A lone tryptophan sits among the strands of this binding site, in the company of tyrosines, aliphatic side chains and loops rich in charged residues. The site belongs to a bacterial hydroxylase, and facing it is a helical minibinder of 68 residues.

Target sequence: MQVPEHTIHYLEIVTPDVAAVRELYEQAYGWRFRPEPALGNAVVAELSNGSRCGIRAPLRDTEAPTVRTYLRVADLDQAAQRAQQLGAQLAIDRMELGAHGTIAIFQIGGIEQGLWQLPR

Starting binder: QNKEEIEEFLKELKEYKEKSNDPEVIQRIIDLAEDYLENGKNGKKELKTLYSLAAIAVFFSDDEKENQ

A model of the two together, with the target as the first chain:
Amino acid sequence: MQVPEHTIHYLEIVTPDVAAVRELYEQAYGWRFRPEPALGNAVVAELSNGSRCGIRAPLRDTEAPTVRTYLRVADLDQAAQRAQQLGAQLAIDRMELGAHGTIAIFQIGGIEQGLWQLPR
Amino acid sequence: QNKEEIEEFLKELKEYKEKSNDPEVIQRIIDLAEDYLENGKNGKKELKTLYSLAAIAVFFSDDEKENQ
């Protein structure tokens, strides 16, 4: 199942207290997290709309807690170019994730916004 | 300067690559981290970006669903 284009495909939560954040989302929203063998003690939930949420610890003491989203796009290069035309700067033009698709990240207004092209 | 931090992260990534189901993806993250080490004075190269991509790449490279 895939979320609609230009909606959130992946929600990344970086927090020093993975257990507390996980428990809140499980109890309040019914999300079900499973552990993944990954960096930062990650846990991931698949949501009813086809999006996913990952919660992880900072990978270094200097990494600030944050919430970052990745929007589903049908054509990554076109979406990244459009963001640039509208005033964004690309932090990451294209990062291929093998069987999981391709990601870009742009910066505008002091925030970072991810784009995720799923494989077709 | 974040040199020591990136060098420690590179060591972890290289160790992870040896056990990864998709070492090419991990290598791309290693290459990106090396670029950050060499060009980390560029205002667009923030470590939080590297960490997000690395976590996602490592996380999804071991997804057993993709082996079927």
């Amino acid at each position: 199942m895939q979320v609609p284009e230009h909606t959130i495909h992946y929600l990344e939560i970086v927090t020093p207290d993975v257990a507390a954040v996980r428990e809140l989302y499980e109890q309040a929203y019914g999300w079900r997290f499973r552990p993944e063998p990954a960096l930062g003690n990650a846990v991931v939930a698949e949501l009813s709309n086809g999006s996913r949420c990952g919660i992880r610890a900072p990978l270094r003491d200097t990494e600030a807690p944050t919430v970052r989203t990745y929007l589903r796009v049908a054509d990554l290069d076109q979406a990244a170019q459009r963001a640039q035309q509208l005033g964004a700067q690309l932090a990451i033009d294209r990062m291929e994730l093998g069987a999981h698709g391709t990601i870009a990240i742009f910066q505008i207004g002091g925030i970072e916004q991810g784009l995720w092209q799923l494989p077709r | 300067q974040n040199k020591e931090e990136i060098e420690e992260f590179l060591k972890e990534l290289k160790e992870y690559k040896e056990k990864s189901n998709d070492p090419e993806v991990i290598q791309r993250i290693i290459d990106l981290a090396e670029d950050y080490l060499e060009n980390g004075k560029n205002g667009k190269k923030e470590l939080k970006t590297l960490y997000s991509l690395a976590a996602i790449a490592v996380f999804f490279s071991d997804d057993e669903k993709e082996n079927q």

The binder's third helix makes most of the interface, including the contact with that tryptophan, Trp116, while the first two helices reach the target around Arg60 and Met95. Each round makes one or more swaps in the parent, the best design so far. All structures and outcomes here are computed predictions, not measurements.

## Round 1: E5R+L13A

The E5R+L13A variant is predicted to perform worse against the target than the parent. On the first helix, Glu5 lies against the target's Arg60 and hydrogen-bonds to its Thr62. Arg5 pairs with target Asp61 instead, and Ala13 settles against target Leu39. The binder shifts, and its Glu12 loses a salt bridge to Arg60. That rearrangement may be the cost, though neither swap can be singled out.

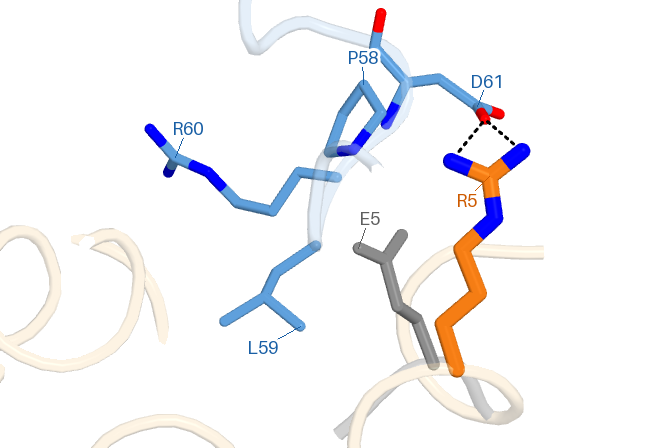
E5R near target Leu59, Arg60 and Asp61, with the old binder laid onto the new pose, the old side chain gray, the new one orange and target residues blue. Throughout, dashed lines are the polar contacts of just the one model drawn; the text counts only contacts that most of the models share.

## Round 2: F59D

With F59D, the modelled interaction keeps about the strength of the parent, which stays in place. Phe59, on the third helix, rests against the target's Glu36, Ala38 and Val44, whereas aspartate reaches only Ala38. Losing so much nonpolar surface without penalty suggests that the ring brings little net benefit.

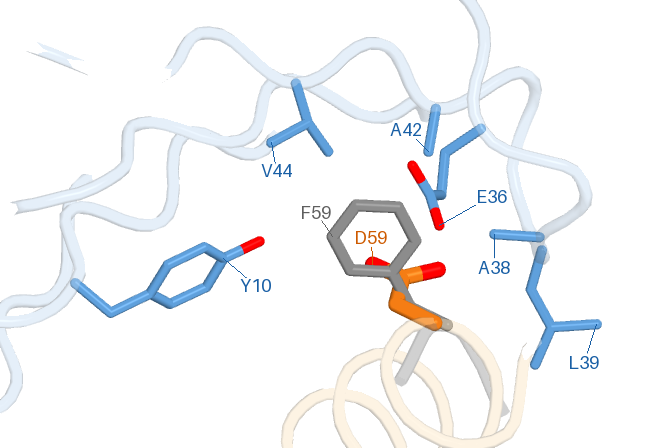
F59D among target Glu36, Ala38, Leu39 and Val44.

## Round 3: F59I

Predicted binding after F59I is better than the parent's, and this variant becomes the new parent. Isoleucine stays in touch with the target's Glu36 and Val44 and trades Ala38 for Ala42. Taken with the aspartate result, this suggests that a compact, branched hydrophobe suits the patch better than a bulky ring or a charge.

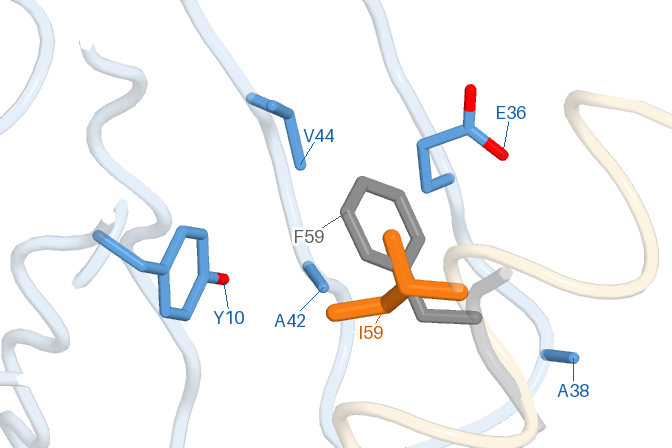
F59I beside target Glu36, Ala38, Ala42 and Val44.

## Round 4: K48S+F60A

The K48S+F60A swaps leave predicted affinity about where it was, and are not kept. On the third helix, Lys48 lies against the target's Glu112, while Ser48 hydrogen-bonds to its Arg68. Binder Phe60 nestles among target Tyr10, Arg52, His100 and Trp116, but alanine holds only His100, backbone hydrogen bond included. The serine may offset the loss, or the ring may matter little in this parent.

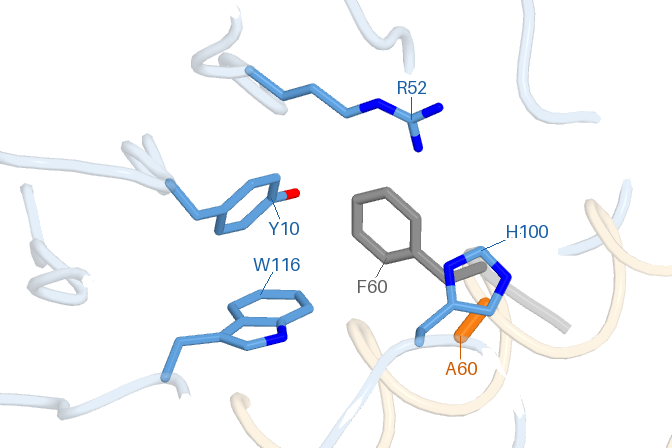
F60A facing target Tyr10, Arg52, His100 and Trp116.

## Round 5: A54F+D62S

The A54F+D62S variant is predicted to outperform the parent, so both third-helix swaps carry forward. Position 54 only grazes the target with either side chain. Asp62 sits at the fringe near the target's Glu36, and Ser62 hydrogen-bonds to that glutamate. Replacing a negative charge with a hydroxyl beside an acid makes chemical sense, but the credit cannot be split, and binder Arg28 also gains a salt bridge to target Glu96.

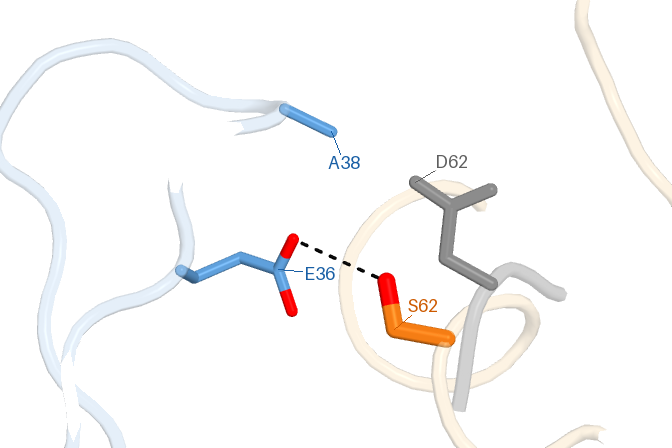
D62S next to target Glu36 and Ala38.

## Round 6: K45R+T49L

With K45R+T49L, the computed interaction gains strength, giving a new parent. Early in the third helix, Lys45 leans on the target's Ile92, whereas Arg45 lies along its Gln107 and forms a salt bridge with its Glu112. Leu49 gives up threonine's hydrogen bond to Glu112, keeps target Ile92 and Ile105, and adds Ala91. The pair plausibly divides the work, with arginine serving the acid and leucine the nonpolar patch.

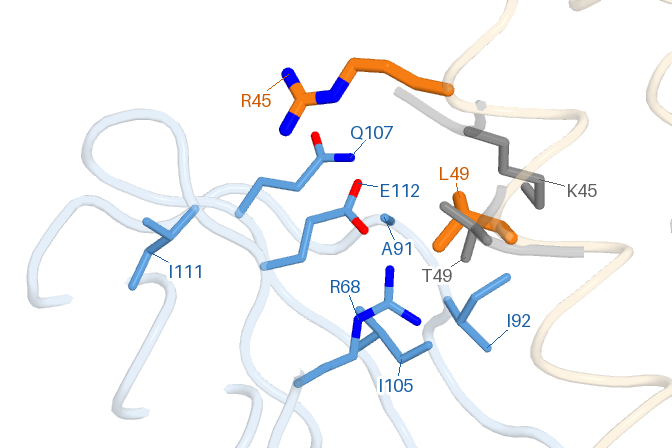
K45R+T49L with target Ala91, Ile92, Ile105, Gln107 and Glu112.

## Round 7: F9V+F60A

Predicted binding after F9V+F60A is far worse than the parent's. On the first helix, Phe9 rests on the target's Leu59, while valine merely brushes its Arg60. Ala60 retains target His100 and Trp116 but loses Tyr10 and Arg52. Since F60A was tolerated in round 4, the damage may come from F9V, from removing both rings together, or from the changed parent.

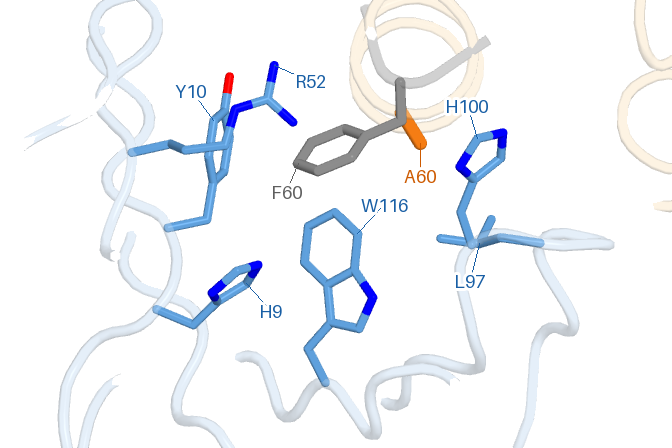
F60A amid target Tyr10, Arg52, Leu97, His100 and Trp116.

## Round 8: F9V+K48S

The F9V+K48S swaps compromise predicted affinity. Val9 again fails to reach the target's Leu59. In this parent, Lys48 forms a salt bridge with target Glu63 and hydrogen-bonds to Thr66 and the Ala64 backbone, although it sits near the target's like-charged Arg56. Serine replaces all this with a hydrogen bond to target Arg68. Either swap could be responsible.

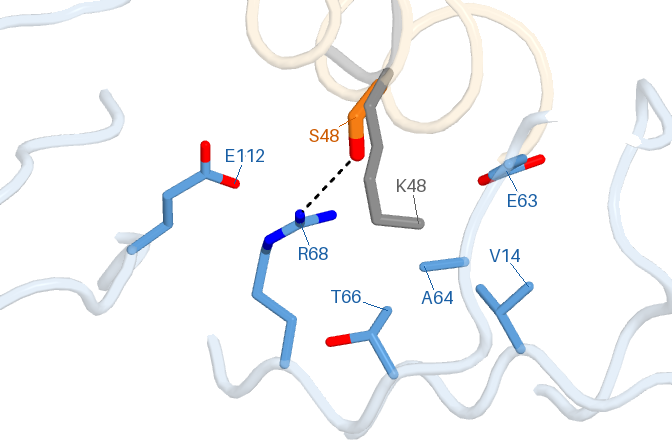
K48S near target Glu63, Ala64, Thr66 and Arg68.

## Round 9: Y16F+F60Y

The Y16F+F60Y variant is expected to perform on par with the parent, and is not adopted. First-helix position 16 only skims the target's Ala38, with or without its hydroxyl. Tyr60 keeps phenylalanine's contacts with target Tyr10, Arg52, His100 and Trp116, so this pocket appears to accept either ring.

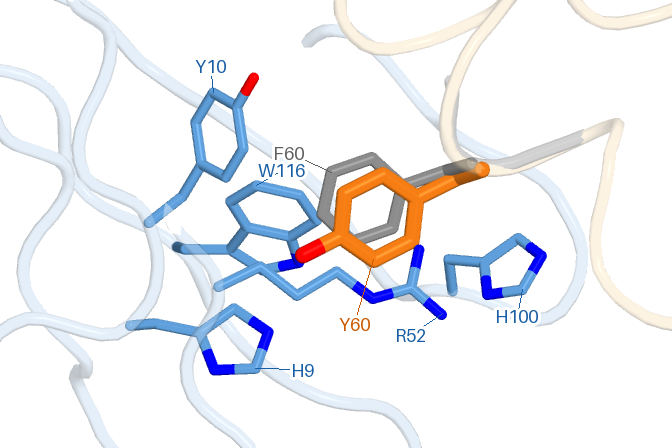
F60Y among target Tyr10, Arg52, His100 and Trp116.

## Round 10: E66R

With E66R, the modelled interaction holds its strength, and the parent stays. Glu66, near the binder's C-terminus, has no stable partner in this parent. Arginine finds a salt bridge with the target's Glu36 but also approaches its positive Arg34, so attraction and repulsion may roughly cancel.

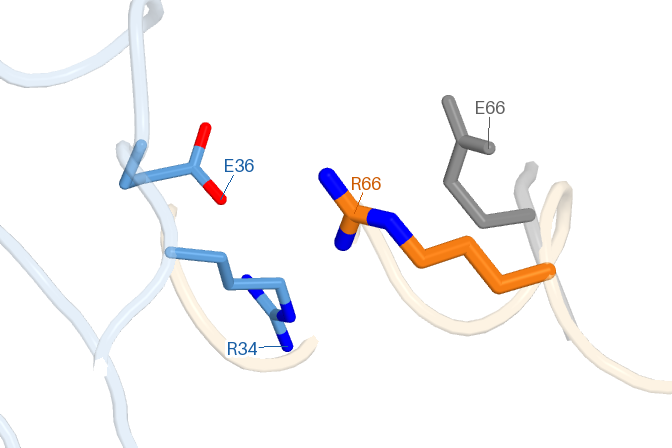
E66R beside target Arg34 and Glu36.

## Round 11: L32Y+Y51R

Computed binding after L32Y+Y51R falls far below the parent's. On the second helix, Tyr32 keeps leucine's contact with target Met95, adds Ile92 and hydrogen-bonds to Asp93. On the third, Tyr51 lies across the target's Leu59, Arg60 and Glu63. Arg51 loses Glu63 and puts a positive charge beside Arg60, whose salt bridge to binder Glu12 disappears. Repulsion is a plausible cause, though the tyrosine swap may share the blame.

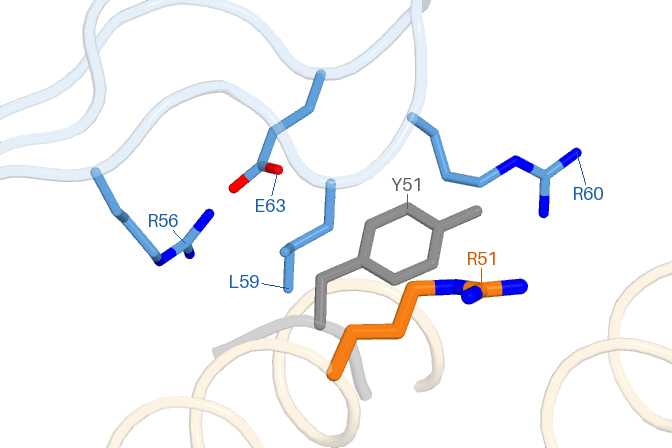
Y51R against target Arg56, Leu59, Arg60 and Glu63.

## Round 12: F9V

On its own, F9V lowers predicted affinity. The contact with target Leu59 goes, as does the hydrogen bond from binder Glu5 to target Thr62. Valine seems too short to brace the first helix against this loop. That could account for round 8, while the larger drop in round 7 suggests that F60A adds a cost there.

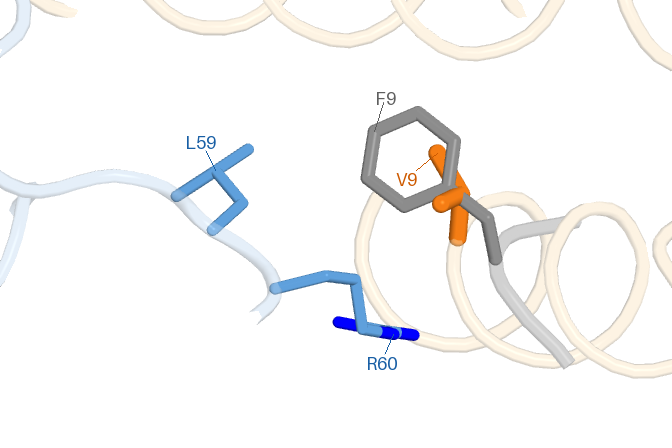
F9V next to target Leu59 and Arg60.

## Round 13: V58M+S62R

The V58M+S62R variant is predicted to fare worse against the target than the parent. On the third helix, Met58 keeps valine's contact with target Ala38 and extends to Leu39. Arg62, despite its complementary charge, loses serine's hydrogen bond to target Glu36 and finds no lasting partner. Binder Asp63 also loses its salt bridge to target Arg34. These polar losses may outweigh the added packing.

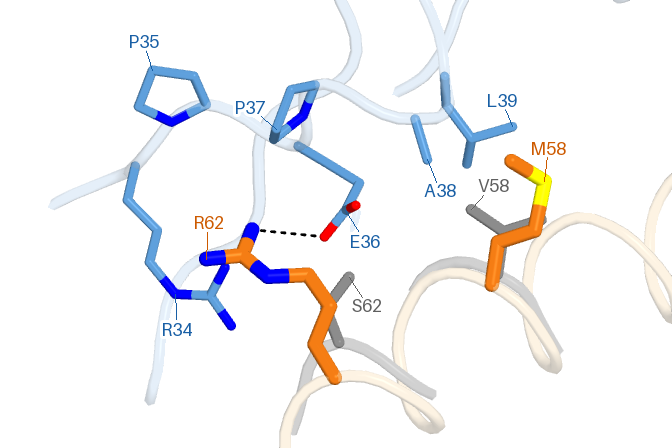
V58M+S62R along target Arg34, Glu36, Ala38 and Leu39.

## Round 14: K48S

With K48S alone, the computed interaction is about as strong as before, and the parent keeps its lysine. Serine gives up the bonds to target Glu63, Ala64 and Thr66, but also escapes the target's Arg56. Lysine's elaborate network apparently brings little net gain, which points to F9V as the problem in round 8.

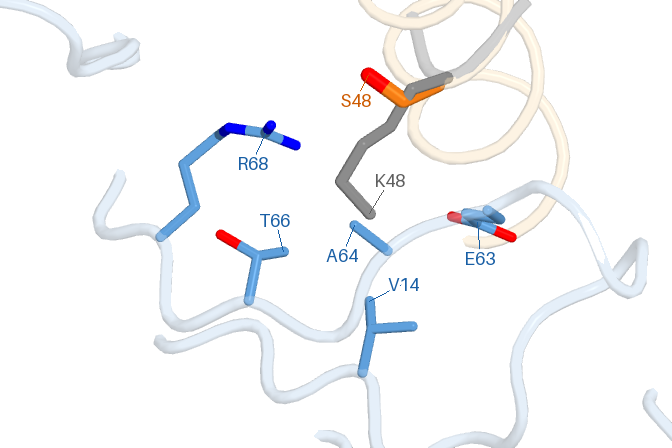
K48S with target Val14, Glu63, Ala64, Thr66 and Arg68.

## Round 15: R28K+L32Y

Predicted binding after R28K+L32Y is worse than the parent's. On the second helix, Lys28 preserves arginine's contact with target Met95 and its salt bridge to Glu96. Tyr32 adds target Ile92 and hydrogen bonds to Asp93 and the Arg94 backbone. These local contacts do not explain the decline, although farther away binder Arg45 loses its salt bridge to target Glu112.

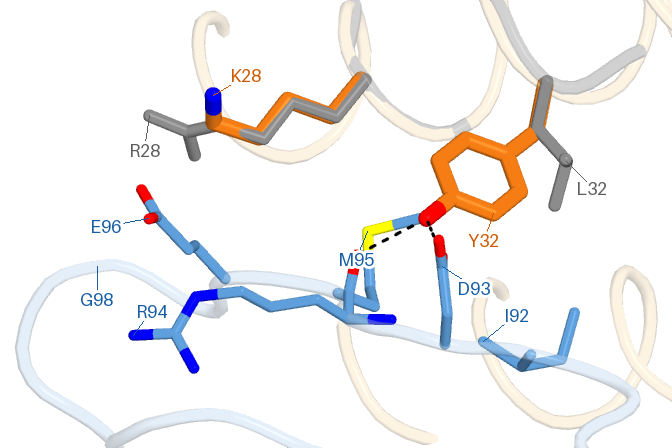
R28K+L32Y beside target Ile92, Asp93, Arg94, Met95 and Glu96.

## Round 16: I56R

The I56R swap weakens predicted affinity. Ile56, in the middle of the third helix, sits against the target's Tyr10, Tyr70 and Trp116. Arginine touches the same rings and reaches target Leu97 as well, but it brings a charge into largely nonpolar surroundings. The cost of stripping water from that charge probably exceeds the value of the extra contact.

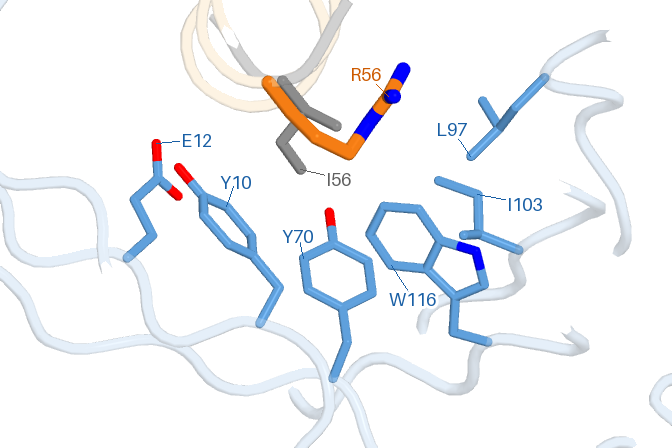
I56R among target Tyr10, Tyr70, Leu97 and Trp116.

## Round 17: E64K

The E64K variant is predicted to match the parent, and is not carried forward. Binder Glu64 hardly reaches the target's Ala99 and His100, and lysine makes no consistent contact. The position seems too peripheral for its charge to matter, even though binder Asp63 loses its salt bridge to target Arg34.

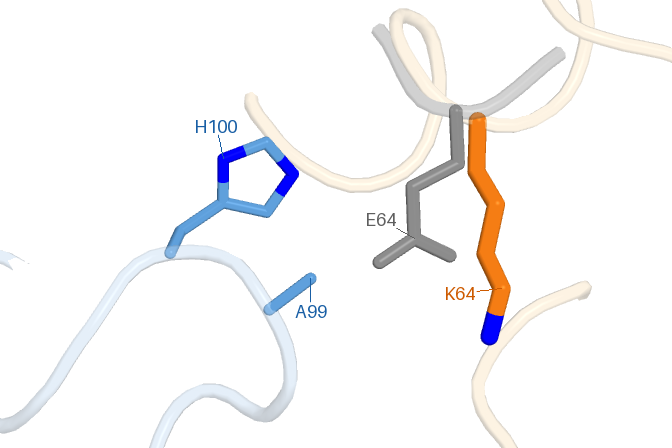
E64K near target Ala99 and His100.

## Round 18: F60I

With F60I, the modelled interaction loses strength against the parent. Isoleucine keeps the target's His100 and Trp116 and picks up Leu97, but lets go of Tyr10 and Arg52. In this parent a flat ring seems to span the pocket best. The contacts leave unclear why alanine, which also loses those partners, was tolerated alongside K48S in round 4.

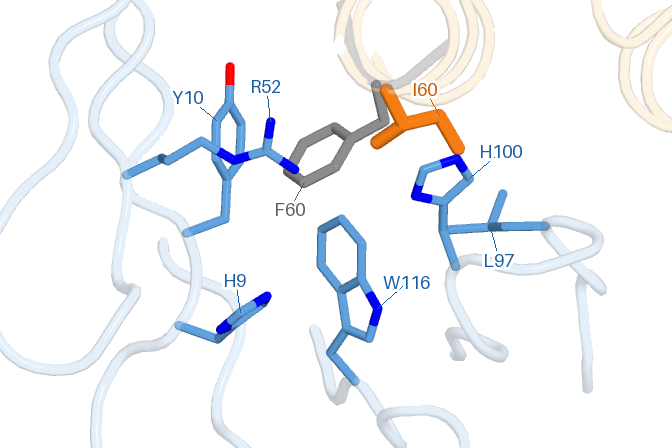
F60I facing target Tyr10, Arg52, Leu97, His100 and Trp116.

## Round 19: E12N+A55V

Binding after E12N+A55V is expected to be worse than the parent's. On the first helix, neutral Asn12 forfeits glutamate's salt bridge to target Arg60. On the third, Val55 keeps alanine's contact with target Arg56 and adds Leu39, while binder Tyr51 slips off Arg60. The lost charge pair, the added bulk or both may loosen the hold on this loop.

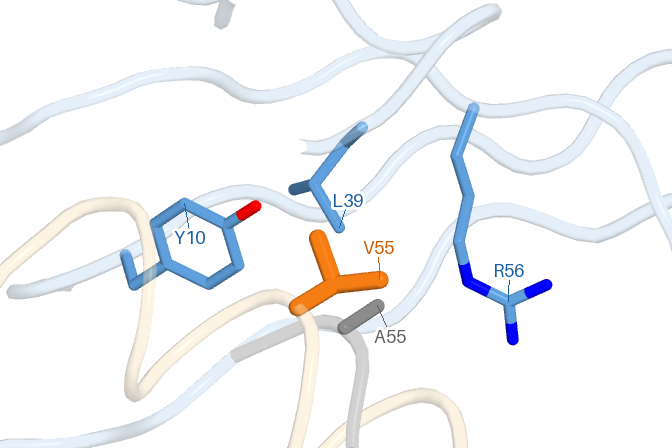
A55V beside target Tyr10, Leu39 and Arg56.

## The final design

The best design overall comes from round 6. It carries K45R+T49L+A54F+F59I+D62S, all on the third helix, and is predicted to bind far better than the starting design, with a confidently modelled interface.

Final binder: QNKEEIEEFLKELKEYKEKSNDPEVIQRIIDLAEDYLENGKNGKRELKLLYSLFAIAVIFSSDEKENQ

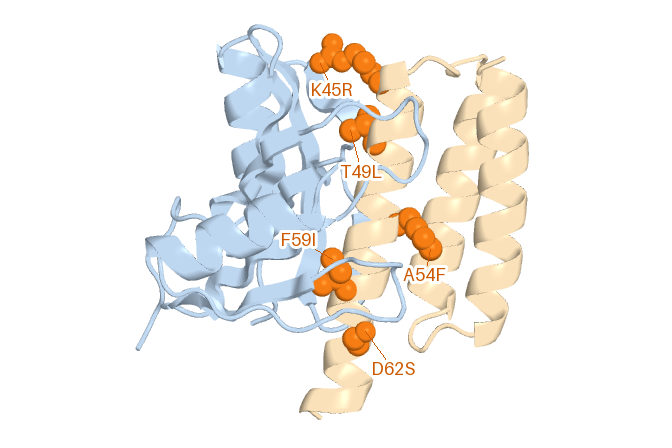
The whole final complex, with the target pale blue, the binder pale orange and the side chains that differ from the start as orange spheres.

## What this target wants

The predictions favor a nonpolar face along the binder's third helix. Ile56 meets the target's Tyr10, Tyr70 and Trp116, and phenylalanine or tyrosine at position 60 spans the pocket by target His100. A compact hydrophobe at position 59, against target Val44, is the only gain traced to a single swap. Binder Leu49 and Leu53 cover the patch around target Ile92.

Around this core, the predictions favor well-matched polar partners: arginine at binder position 45 for target Glu112, and serine at 62 for target Glu36, though each arrived with a companion swap. The target's Leu59 and Arg60 loop appears best served by the binder's aromatic Phe9 and Tyr51 and its acidic Glu5 and Glu12, of which only Phe9 was tested alone. Binder positions 48, 64 and 66 tolerate the swaps tried.

The clearest things to avoid in the binder are arginine at 56 and a branched aliphatic side chain in place of the ring at 9 or 60. Arginine at 5, 51 or 62 and tyrosine at 32 are also suspect, on the evidence of paired swaps. Several of these add contacts while predicted binding falls, so a side chain's fit to the local chemistry looks like a better guide than how much it touches.